# An antibody Fv against a bacterial nuclear transport factor 2 family protein

The target is a nuclear transport factor 2 family protein from bacteria: MTTKEIVDKYFECVNKGDWDGWLELFDDKVVMDEQMLGHIEGRKDLAKGIEGLRSNKDFHNYPQEIVIEGERAVVICHLTTPFHNNKIDIRVANFYKIKNGKIVYFANFHDTAPFKG

The starting Fv, numbered sequentially along each chain: VH: DVQLQESGPSLVKPSQTLSLTCSVTGDSFTGLYSSWIRKFPGNRLEYMGYVMRVGITNYNPSLKSRISITRDTSKNQYYLDLNSVTTEDTATYYCANGLPQYWGQGTLVTVSA VL: DIVLTQSPATLSVTPGNSVSLSCRASQSVNNQLHWYQQKSHESPRLLIKFATKLDSGIPSRFSGSGSGTDFTLSINSVETEDFGMYFCQQNNNLPLTFGGGTKLEIK

Modelled complex:
């Protein structure tokens, strides 16, 4: 899969709630710096980190702008999800490094203030 | 396998700060929330609050001015500080992670003059 | 705060019989309702998560049902090891809250 195809599939899986398909996009030894999950190493721990999302039918993340340079991508996207008694509605920047058709590094950047009670 | 263990004093005097430590061993990831929960005499459970892996905290409003939950990721520990305790703070204190699905054994803290 | 009202407060049962425990929320908690067992001198143990999902290692005689405001924990053919306290807990709204509990005791 090309970098663009991997990024497109990433959002397709998220918005369909296909978390098993989503996990398969990642290298087994992926490194992630996710602003809510923190630093994660390996697909096993990533799977544990997203367990709550499997029960969240209202988690959506829509790409708005995609920038690709070789095997790197940045996506500006719009995330909506419930978080306790609040509705989260934020802009997010996702950063991807791809190698051998798999995501080997992921980081995202967004405002964390809406997650404070 | 994940194990949580509370440590700290079992007796605290009124007006002092109750400070407890939760040590987490086993699995590297136990969920988003590191929580403190207490059980009063009479079997009433109170969710005190949590700290997230990324440092975000949420506290029960009944405790907000007195409670602080912090973490030290390098030690795989998180902490409860409860200021200005009274005898009504006598309870069994549990640390718990995730949903929560991982619980410590609990530690009885008695507040007495 | 969301109040979780558990009923009955005490339920006496002969082993082998089946029981149902009720938890009612003061407003909708969607599926964000979890059930715990706590035996004397033990920590709480998660039984049912997200209203209906059995946690790993929990016997299949336990089941959960409901959504929104009305939830039920069912124990098919109660065993002697099942006696103790049962709590529901919601994490849909801050602050997170527990129900008052149901004591399951031998008849």
């Amino acid at each position: 899969m090309t970098t663009k195809e991997i990024v497109d599939k990433y959002f397709e899986c998220v918005n369909k709630g296909d978390w098993d398909g989503w996990l398969e996009l990642f290298d087994d030894k992926v490194v992630m710096d996710e602003q809510m999950l923190g630093h994660i190493e390996g697909r096993k721990d990533l799977a544990k980190g997203i367990e709550g999302l499997r029960s969240n039918k209202d988690f959506h993340n829509y790409p708005q702008e995609i920038v690709i340079e070789g095997e790197r991508a940045v996506v500006i996207c719009h995330l909506t999800t419930p978080f306790h008694n609040n509705k989260i509605d934020i802009r997010v920047a996702n950063f991807y490094k791809i190698k051998n058709g798999k995501i080997v590094y992921f980081a995202n950047f967004h405002d964390t203030a809406p997650f404070k009670g | 396998d994940v194990q949580l263990q509370e440590s700290g004093p079992s007796l605290v005097k009124p007006s002092q700060t109750l400070s407890l430590t939760c040590s987490v061993t086993g699995d590297s990831f136990t969920g988003l929330y590191s929580s403190w929960i207490r059980k009063f005499p009479g079997n009433r459970l109170e969710y005190m609050g949590y700290v997230m892996r990324v440092g975000i905290t949420n506290y029960n409003p009944s405790l907000k001015s007195r409670i602080s939950i912090t973490r030290d990721t390098s030690k795989n520990q998180y902490y409860l500080d409860l200021n200005s305790v009274t005898t009504e703070d006598t309870a069994t204190y549990y640390c718990a992670n995730g949903l929560p699905q991982y619980w410590g054994q609990g530690t009885l803290v008695t507040v007495s003059a | 705060d969301i109040v979780l009202t558990q009923s009955p407060a005490t339920l006496s049962v002969t082993p082998g019989n089946s029981v149902s425990l009720s938890c009612r929320a003061s407003q909708s908690v969607n599926n964000q309702l979890h059930w715990y067992q706590q035996k004397s001198h033990e920590s709480p143990r998660l039984l049912i998560k997200f209203a209906t999902k059995l946690d790993s290692g929990i016997p299949s005689r336990f089941s959960g049902s409901g959504s929104g405001t009305d939830f039920t924990l069912s124990i098919n053919s109660v065993e002697t090891e099942d006696f103790g306290m049962y709590f529901c807990q919601q994490n849909n709204n801050l602050p997170l809250t527990f129900g008052g509990g149901t004591k399951l005791e031998i008849k």

All structures here are predicted, and each outcome is inferred from a computed interface score, not measured.

## The first loops of the light and heavy chains

The first mutant, light Asn30Ser, is level with the starting baseline by the score. Neither side chain touches the target consistently, which probably explains the tolerance. The edit is not kept.

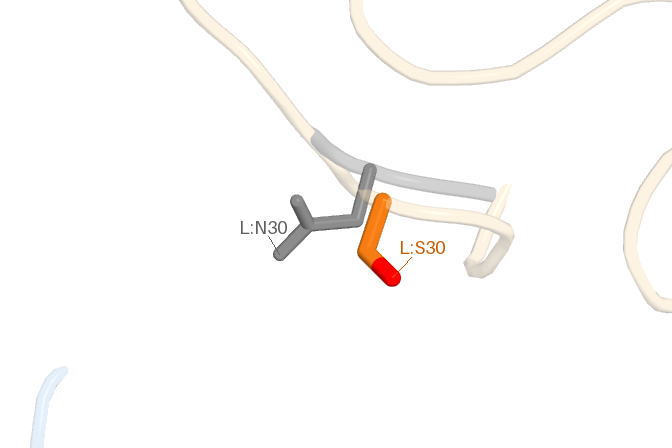
Light Asn30Ser, with the old side chain gray and the new one orange; target residues, blue in these close-ups, are too distant to appear here. Throughout, dashed lines are the polar contacts of just the one model drawn; the discussion ignores those that don't recur across predictions.

Heavy Phe29Ser with light Asn92Phe is inferior by the score. Heavy Phe29 lies against target Ile40, Asp45, Lys48 and Gly49, whereas the small serine reaches only Asp45. Light position 92 keeps its backbone hydrogen bond to target Asn85, so the missing heavy-chain ring is the likelier cause.

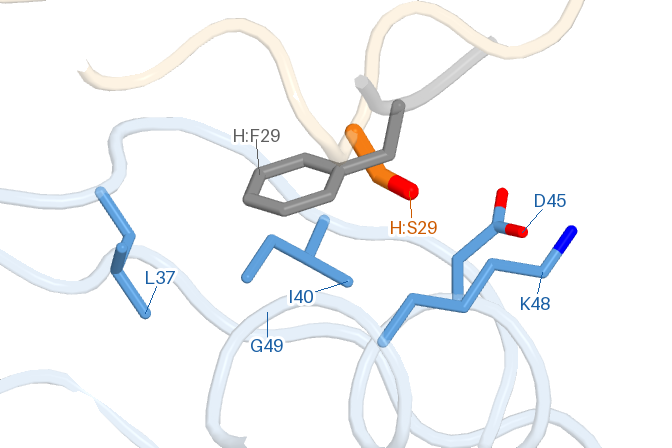
Heavy Phe29Ser beside target Leu37, Ile40, Asp45, Lys48 and Gly49.

Combining heavy Leu32Ile and Tyr33Phe leaves the score about unchanged. Isoleucine holds on to target Leu37 but loses Met36, and phenylalanine meets target Phe83 just as tyrosine does. Both edits preserve nonpolar bulk, which seems enough here. The baseline stands.

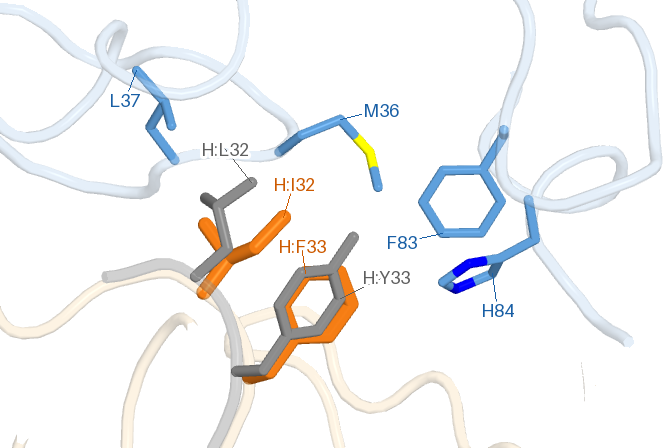
Heavy Leu32Ile and Tyr33Phe with target Met36, Leu37, Phe83 and His84.

## The second heavy loop and the light chain's flank

The mutant carrying heavy Arg53Tyr and Ile56Met is far inferior by the score. In the baseline, heavy Arg53 hydrogen-bonds to the backbone of target Leu37 and His39, while heavy Ile56 nestles among target Met36, Thr112, Phe115 and Lys116. Tyrosine lacks arginine's several hydrogen-bond donors, and methionine is more flexible than isoleucine. Either could matter, but the mutant cannot be placed reliably on the target.

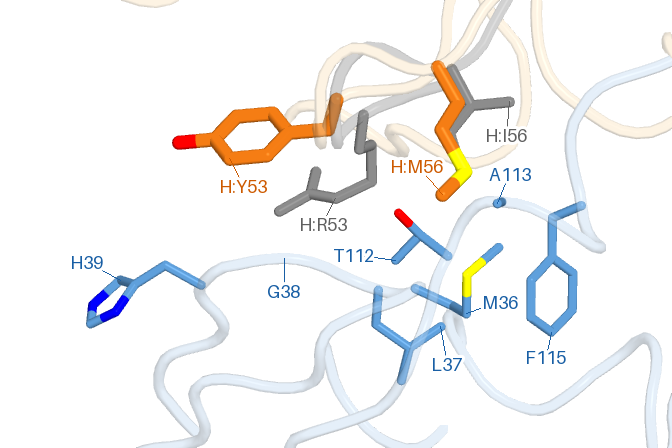
Heavy Arg53Tyr and Ile56Met, laid onto the earlier design's pose, with target Met36 to His39, Thr112, Ala113 and Phe115.

Heavy Tyr33Ser plus Val54Ala also proves far inferior, and its placement is uncertain. The original side chains cover target Phe83 and Met36, respectively. Shrinking both plausibly strips away too much nonpolar surface.

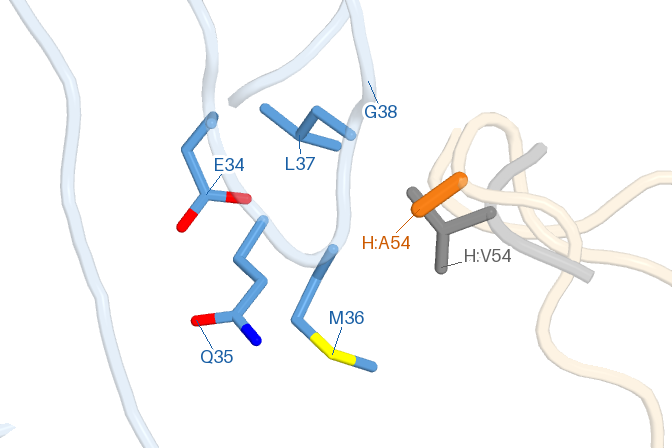
Heavy Val54Ala beside target Glu34 to Gly38.

With heavy Asn58Ile and light Leu96Lys, the score marks the mutant as far inferior. No dependable complex emerges. Isoleucine cannot reproduce the side-chain hydrogen bond from heavy Asn58 to the backbone of target Gly117. Light Leu96 only grazes target His84, and lysine may bring an unpaired charge into a sheltered spot.

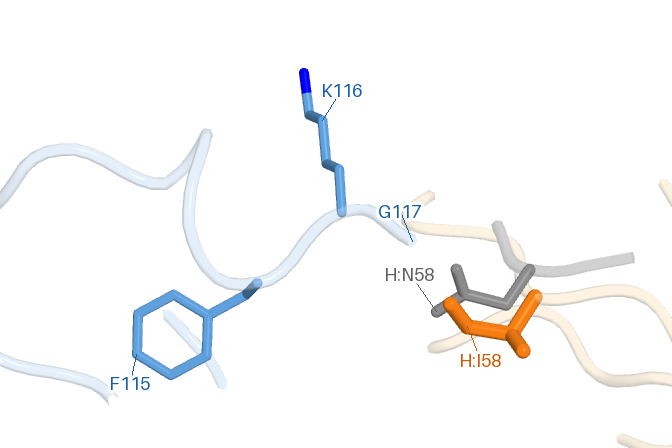
Heavy Asn58Ile near target Phe115, Lys116 and Gly117.

Light Phe50Ala together with light Asn92Tyr is far inferior too, leaving the binding geometry unresolved. Alanine removes a ring that rests on target Ser55, in a helix. Tyrosine adds bulk where the light backbone bonds to target Asn85. The two effects cannot be separated.

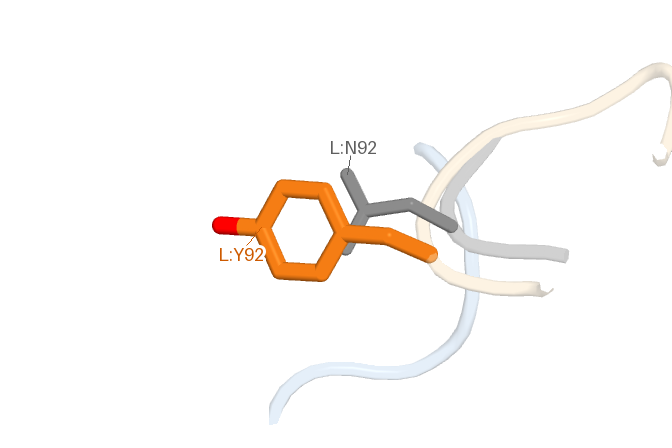
Light Asn92Tyr, with no target residue near enough to draw.

Pairing heavy Asn58Phe with light Phe50Gln gives a far inferior score. Again no trustworthy arrangement is found. One edit replaces the amide that bonds to target Gly117 with a ring, and the other replaces the ring on target Ser55 with an amide. Both positions have now featured in two large declines, though neither has been changed alone.

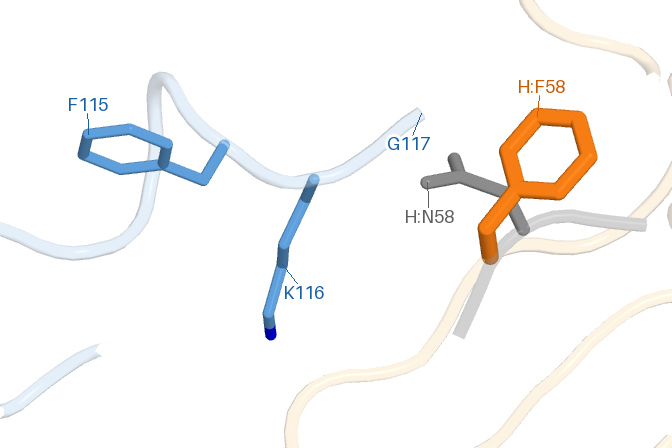
Heavy Asn58Phe near target Phe115, Lys116 and Gly117.

Heavy Ser28Tyr with Val54Tyr roughly ties the baseline. Heavy position 28 gives up its hydrogen bond to target Asp45. Heavy Tyr54 trades target Met36 for Gln35 and Thr112 and bonds to the Gln35 backbone, while heavy Asn58 loses its bond to target Gly117. Gains and losses may cancel, and neither edit is retained.

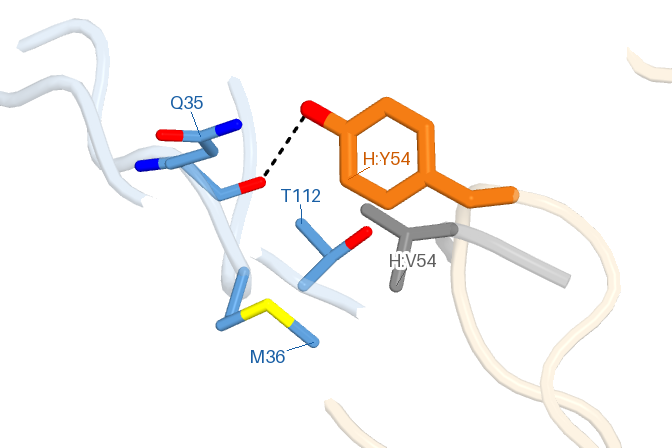
Heavy Val54Tyr with target Gln35, Met36 and Thr112, the old binder laid onto the new pose.

## Around the target's Phe83 loop and Lys48 helix

The score is indifferent to heavy Tyr33Phe combined with light Asn93Ser. The heavy ring again stays on target Phe83, suggesting that its hydroxyl is dispensable at this stage. Light Ser93 only brushes target Asn85, and the backbone bond from light Asn92 to that residue disappears at no evident cost. The starting design remains the baseline.

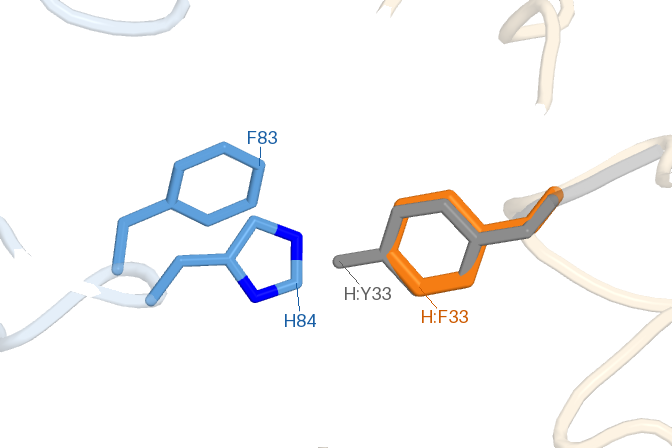
Heavy Tyr33Phe with target Phe83 and His84.

Heavy Gln101Asp with light Asn91Asp is superior by the score and becomes the baseline. Heavy Gln101 has no lasting target contact, but aspartate forms a salt bridge with target Lys48. Light position 91 keeps its backbone hydrogen bond to target His84. The new charge pair is the visible explanation, although the light edit could contribute as well.

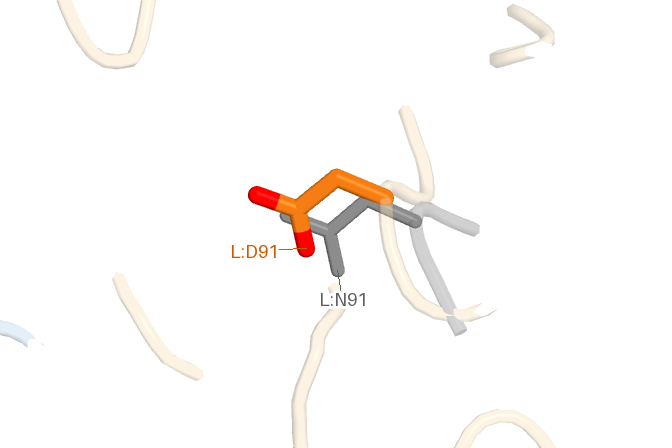
Light Asn91Asp, with no target residue close enough to be shown.

Against this baseline, heavy Phe29Tyr plus Tyr102Phe is inferior. Heavy Phe29 now touches target Leu37, Ile40, Asp45, Lys48 and Gly49, and its backbone bonds to Asp45. Tyrosine retains only Lys48 and Gly49, as though its hydroxyl keeps the ring from settling against the nonpolar residues. Heavy position 102 also loses a faint contact with target Lys48, so the cost may be shared.

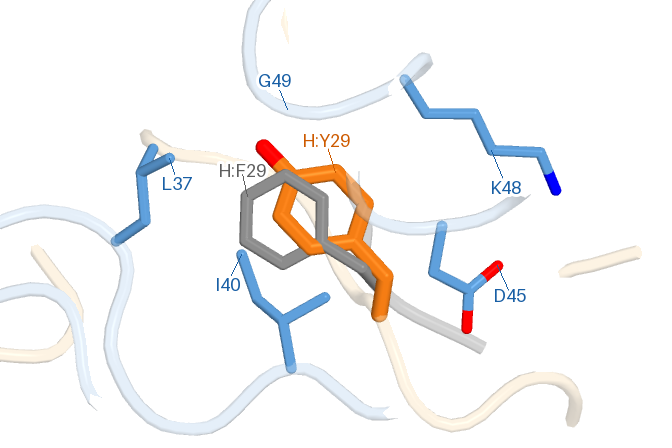
Heavy Phe29Tyr among target Leu37, Ile40, Asp45, Lys48 and Gly49.

Heavy Asp27Asn and light Asp55Glu make a superior mutant, and both are carried forward. Heavy Asp27 skims target Asp45, so removing its charge may relieve repulsion. Elsewhere, heavy Leu32 gains target Phe83 and heavy Asn58 releases target Gly117. Neither new side chain contacts the target steadily, so the contacts leave the gain largely unexplained.

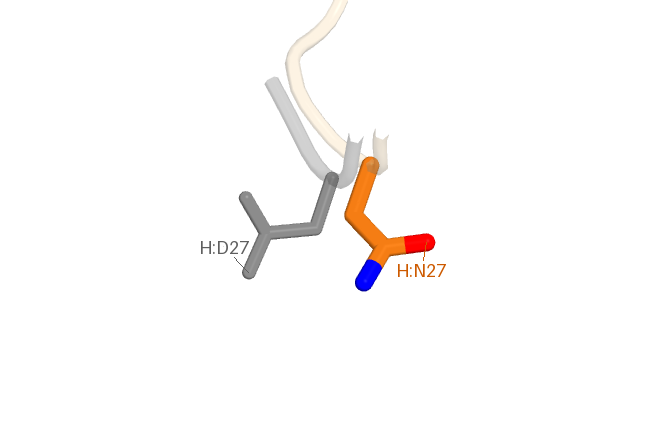
Heavy Asp27Asn, with no target residue within drawing distance.

## The heavy chain at target Met36 and Thr112

Heavy Arg53Tyr, this time with heavy Ile56Asp, is far inferior by the score. The model cannot seat this mutant with confidence. Baseline heavy Arg53 only lightly touches target Met36, Leu37 and Gly38, whereas heavy Ile56 lies against target Thr112, Phe115 and Lys116. A carboxylate probably suits that largely nonpolar contact poorly, even with a lysine nearby, but the tyrosine remains a suspect.

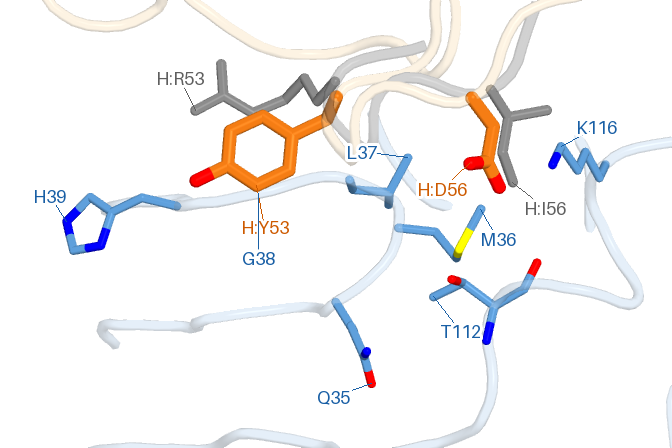
Heavy Arg53Tyr and Ile56Asp with target Gln35 to His39, Thr112 and Lys116.

The single edit heavy Val54Thr is inferior to the baseline. Threonine has nearly valine's shape and still touches target Met36, but it exchanges a methyl for a hydroxyl. Polarity so close to the methionine is the probable cost. The tyrosine tolerated earlier differs in offering a broad ring and a distant hydroxyl, and it finds a hydrogen bond.

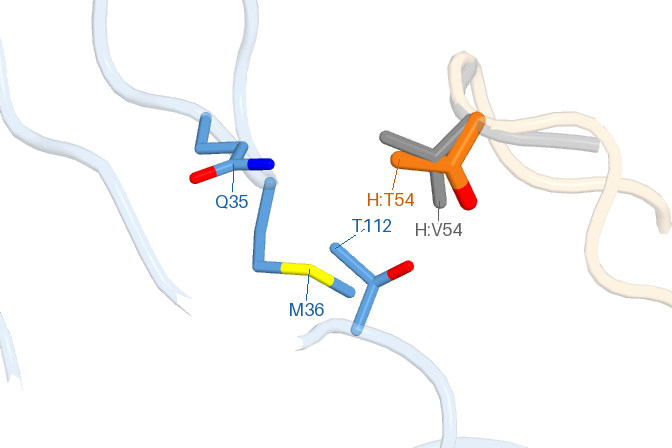
Heavy Val54Thr with target Gln35, Met36 and Thr112.

For heavy Ile56Gln with light Lys49Tyr, the score is far inferior. Glutamine bonds to the backbone of target Thr112 but loses Phe115. Light Lys49, a framework residue, forms a salt bridge with target Glu51, whereas tyrosine leans on target Lys48. The Fv shifts: light Lys53 takes over the salt bridge, and heavy Phe29 loses target Leu37, Asp45 and Lys48. The new polar contacts apparently cannot repay the lost packing.

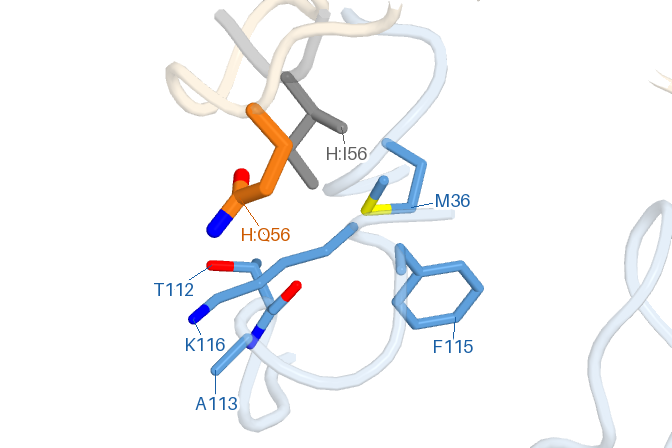
Heavy Ile56Gln with target Met36, Thr112, Ala113, Phe115 and Lys116.

## The third light loop at target His84

Light Leu96His, made alone, is superior by the score and enters the baseline. Where leucine scarcely reaches target His84, histidine both packs against it and hydrogen-bonds to it. Heavy Tyr50 also closes on His84, while the backbone bonds from light Asp91 and Asn92 to the same target loop lapse. A compact polar ring seems to complement this site better than leucine or the lysine tried earlier.

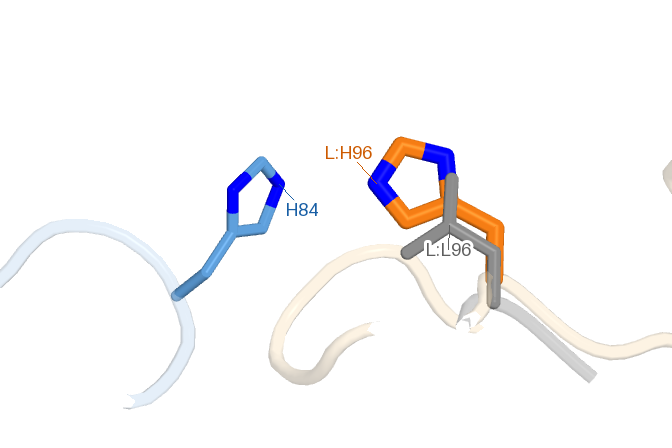
Light Leu96His beside target His84.

Restoring two starting residues through light Asp91Asn and His96Leu yields a far inferior mutant. Light position 91 regains its backbone bond to target His84, but the histidine pairing is gone, and heavy Tyr33 no longer packs against His84. This fits the value of light His96. The decline is larger than the preceding gain, hinting that light Asp91 also helps despite its marginal contact.

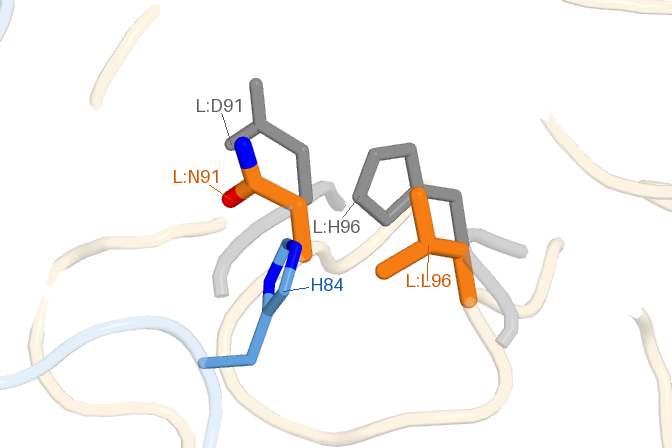
Light His96Leu and Asp91Asn with target His84.

## The assembled interface

The best design carries heavy Asp27Asn and Gln101Asp with light Asp55Glu, Asn91Asp and Leu96His. It is far superior to the start by the score, and its interface is predicted with confidence.

Its sequence is: VH: DVQLQESGPSLVKPSQTLSLTCSVTGNSFTGLYSSWIRKFPGNRLEYMGYVMRVGITNYNPSLKSRISITRDTSKNQYYLDLNSVTTEDTATYYCANGLPDYWGQGTLVTVSA VL: DIVLTQSPATLSVTPGNSVSLSCRASQSVNNQLHWYQQKSHESPRLLIKFATKLESGIPSRFSGSGSGTDFTLSINSVETEDFGMYFCQQDNNLPHTFGGGTKLEIK

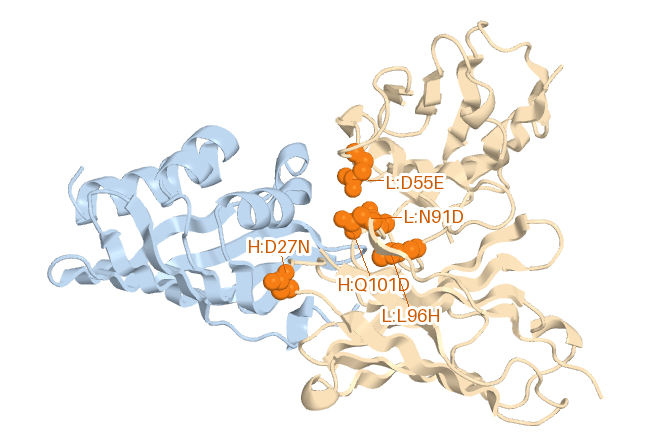
The final complex, with the target pale blue, the binder pale orange and side chains that differ from the start as orange spheres.

## What the target asks of a binder

The predictions favor enclosing target His84 with rings and hydrogen-bond partners. Light His96 is the best-supported choice, since it improves the design on its own. Heavy Tyr33, heavy Tyr50 and light Leu94 complete the enclosure, and light Asp91 appears worth keeping.

They also favor nonpolar cover nearby. Phenylalanine suits heavy position 29, between target Leu37, Ile40 and the Asp45 to Gly49 stretch of helix. Heavy Leu32 and Met52 cover target Phe83, heavy Val54 meets target Met36, and heavy Ile56 fits against target Thr112, Phe115 and Lys116. Heavy Arg53 and light Phe50 are best retained, although all their replacements came with a second edit.

Along the charged helix, the modelled preference is for complementary partners: light Lys49 for target Glu51, heavy Tyr102 for target Lys48, and perhaps a neutral residue near target Asp45. Heavy Asp101 belongs to a favored pair, but its salt bridge to target Lys48 is not evident in the final model.

The clearest single edit to avoid is threonine at heavy 54. Paired edits also caution against serine or tyrosine at heavy 29, serine at heavy 33, any tested substitute for heavy Ile56, nonpolar residues at heavy 58, and lysine at light 96. In these predictions, a new hydrogen bond is most promising when the surrounding packing survives.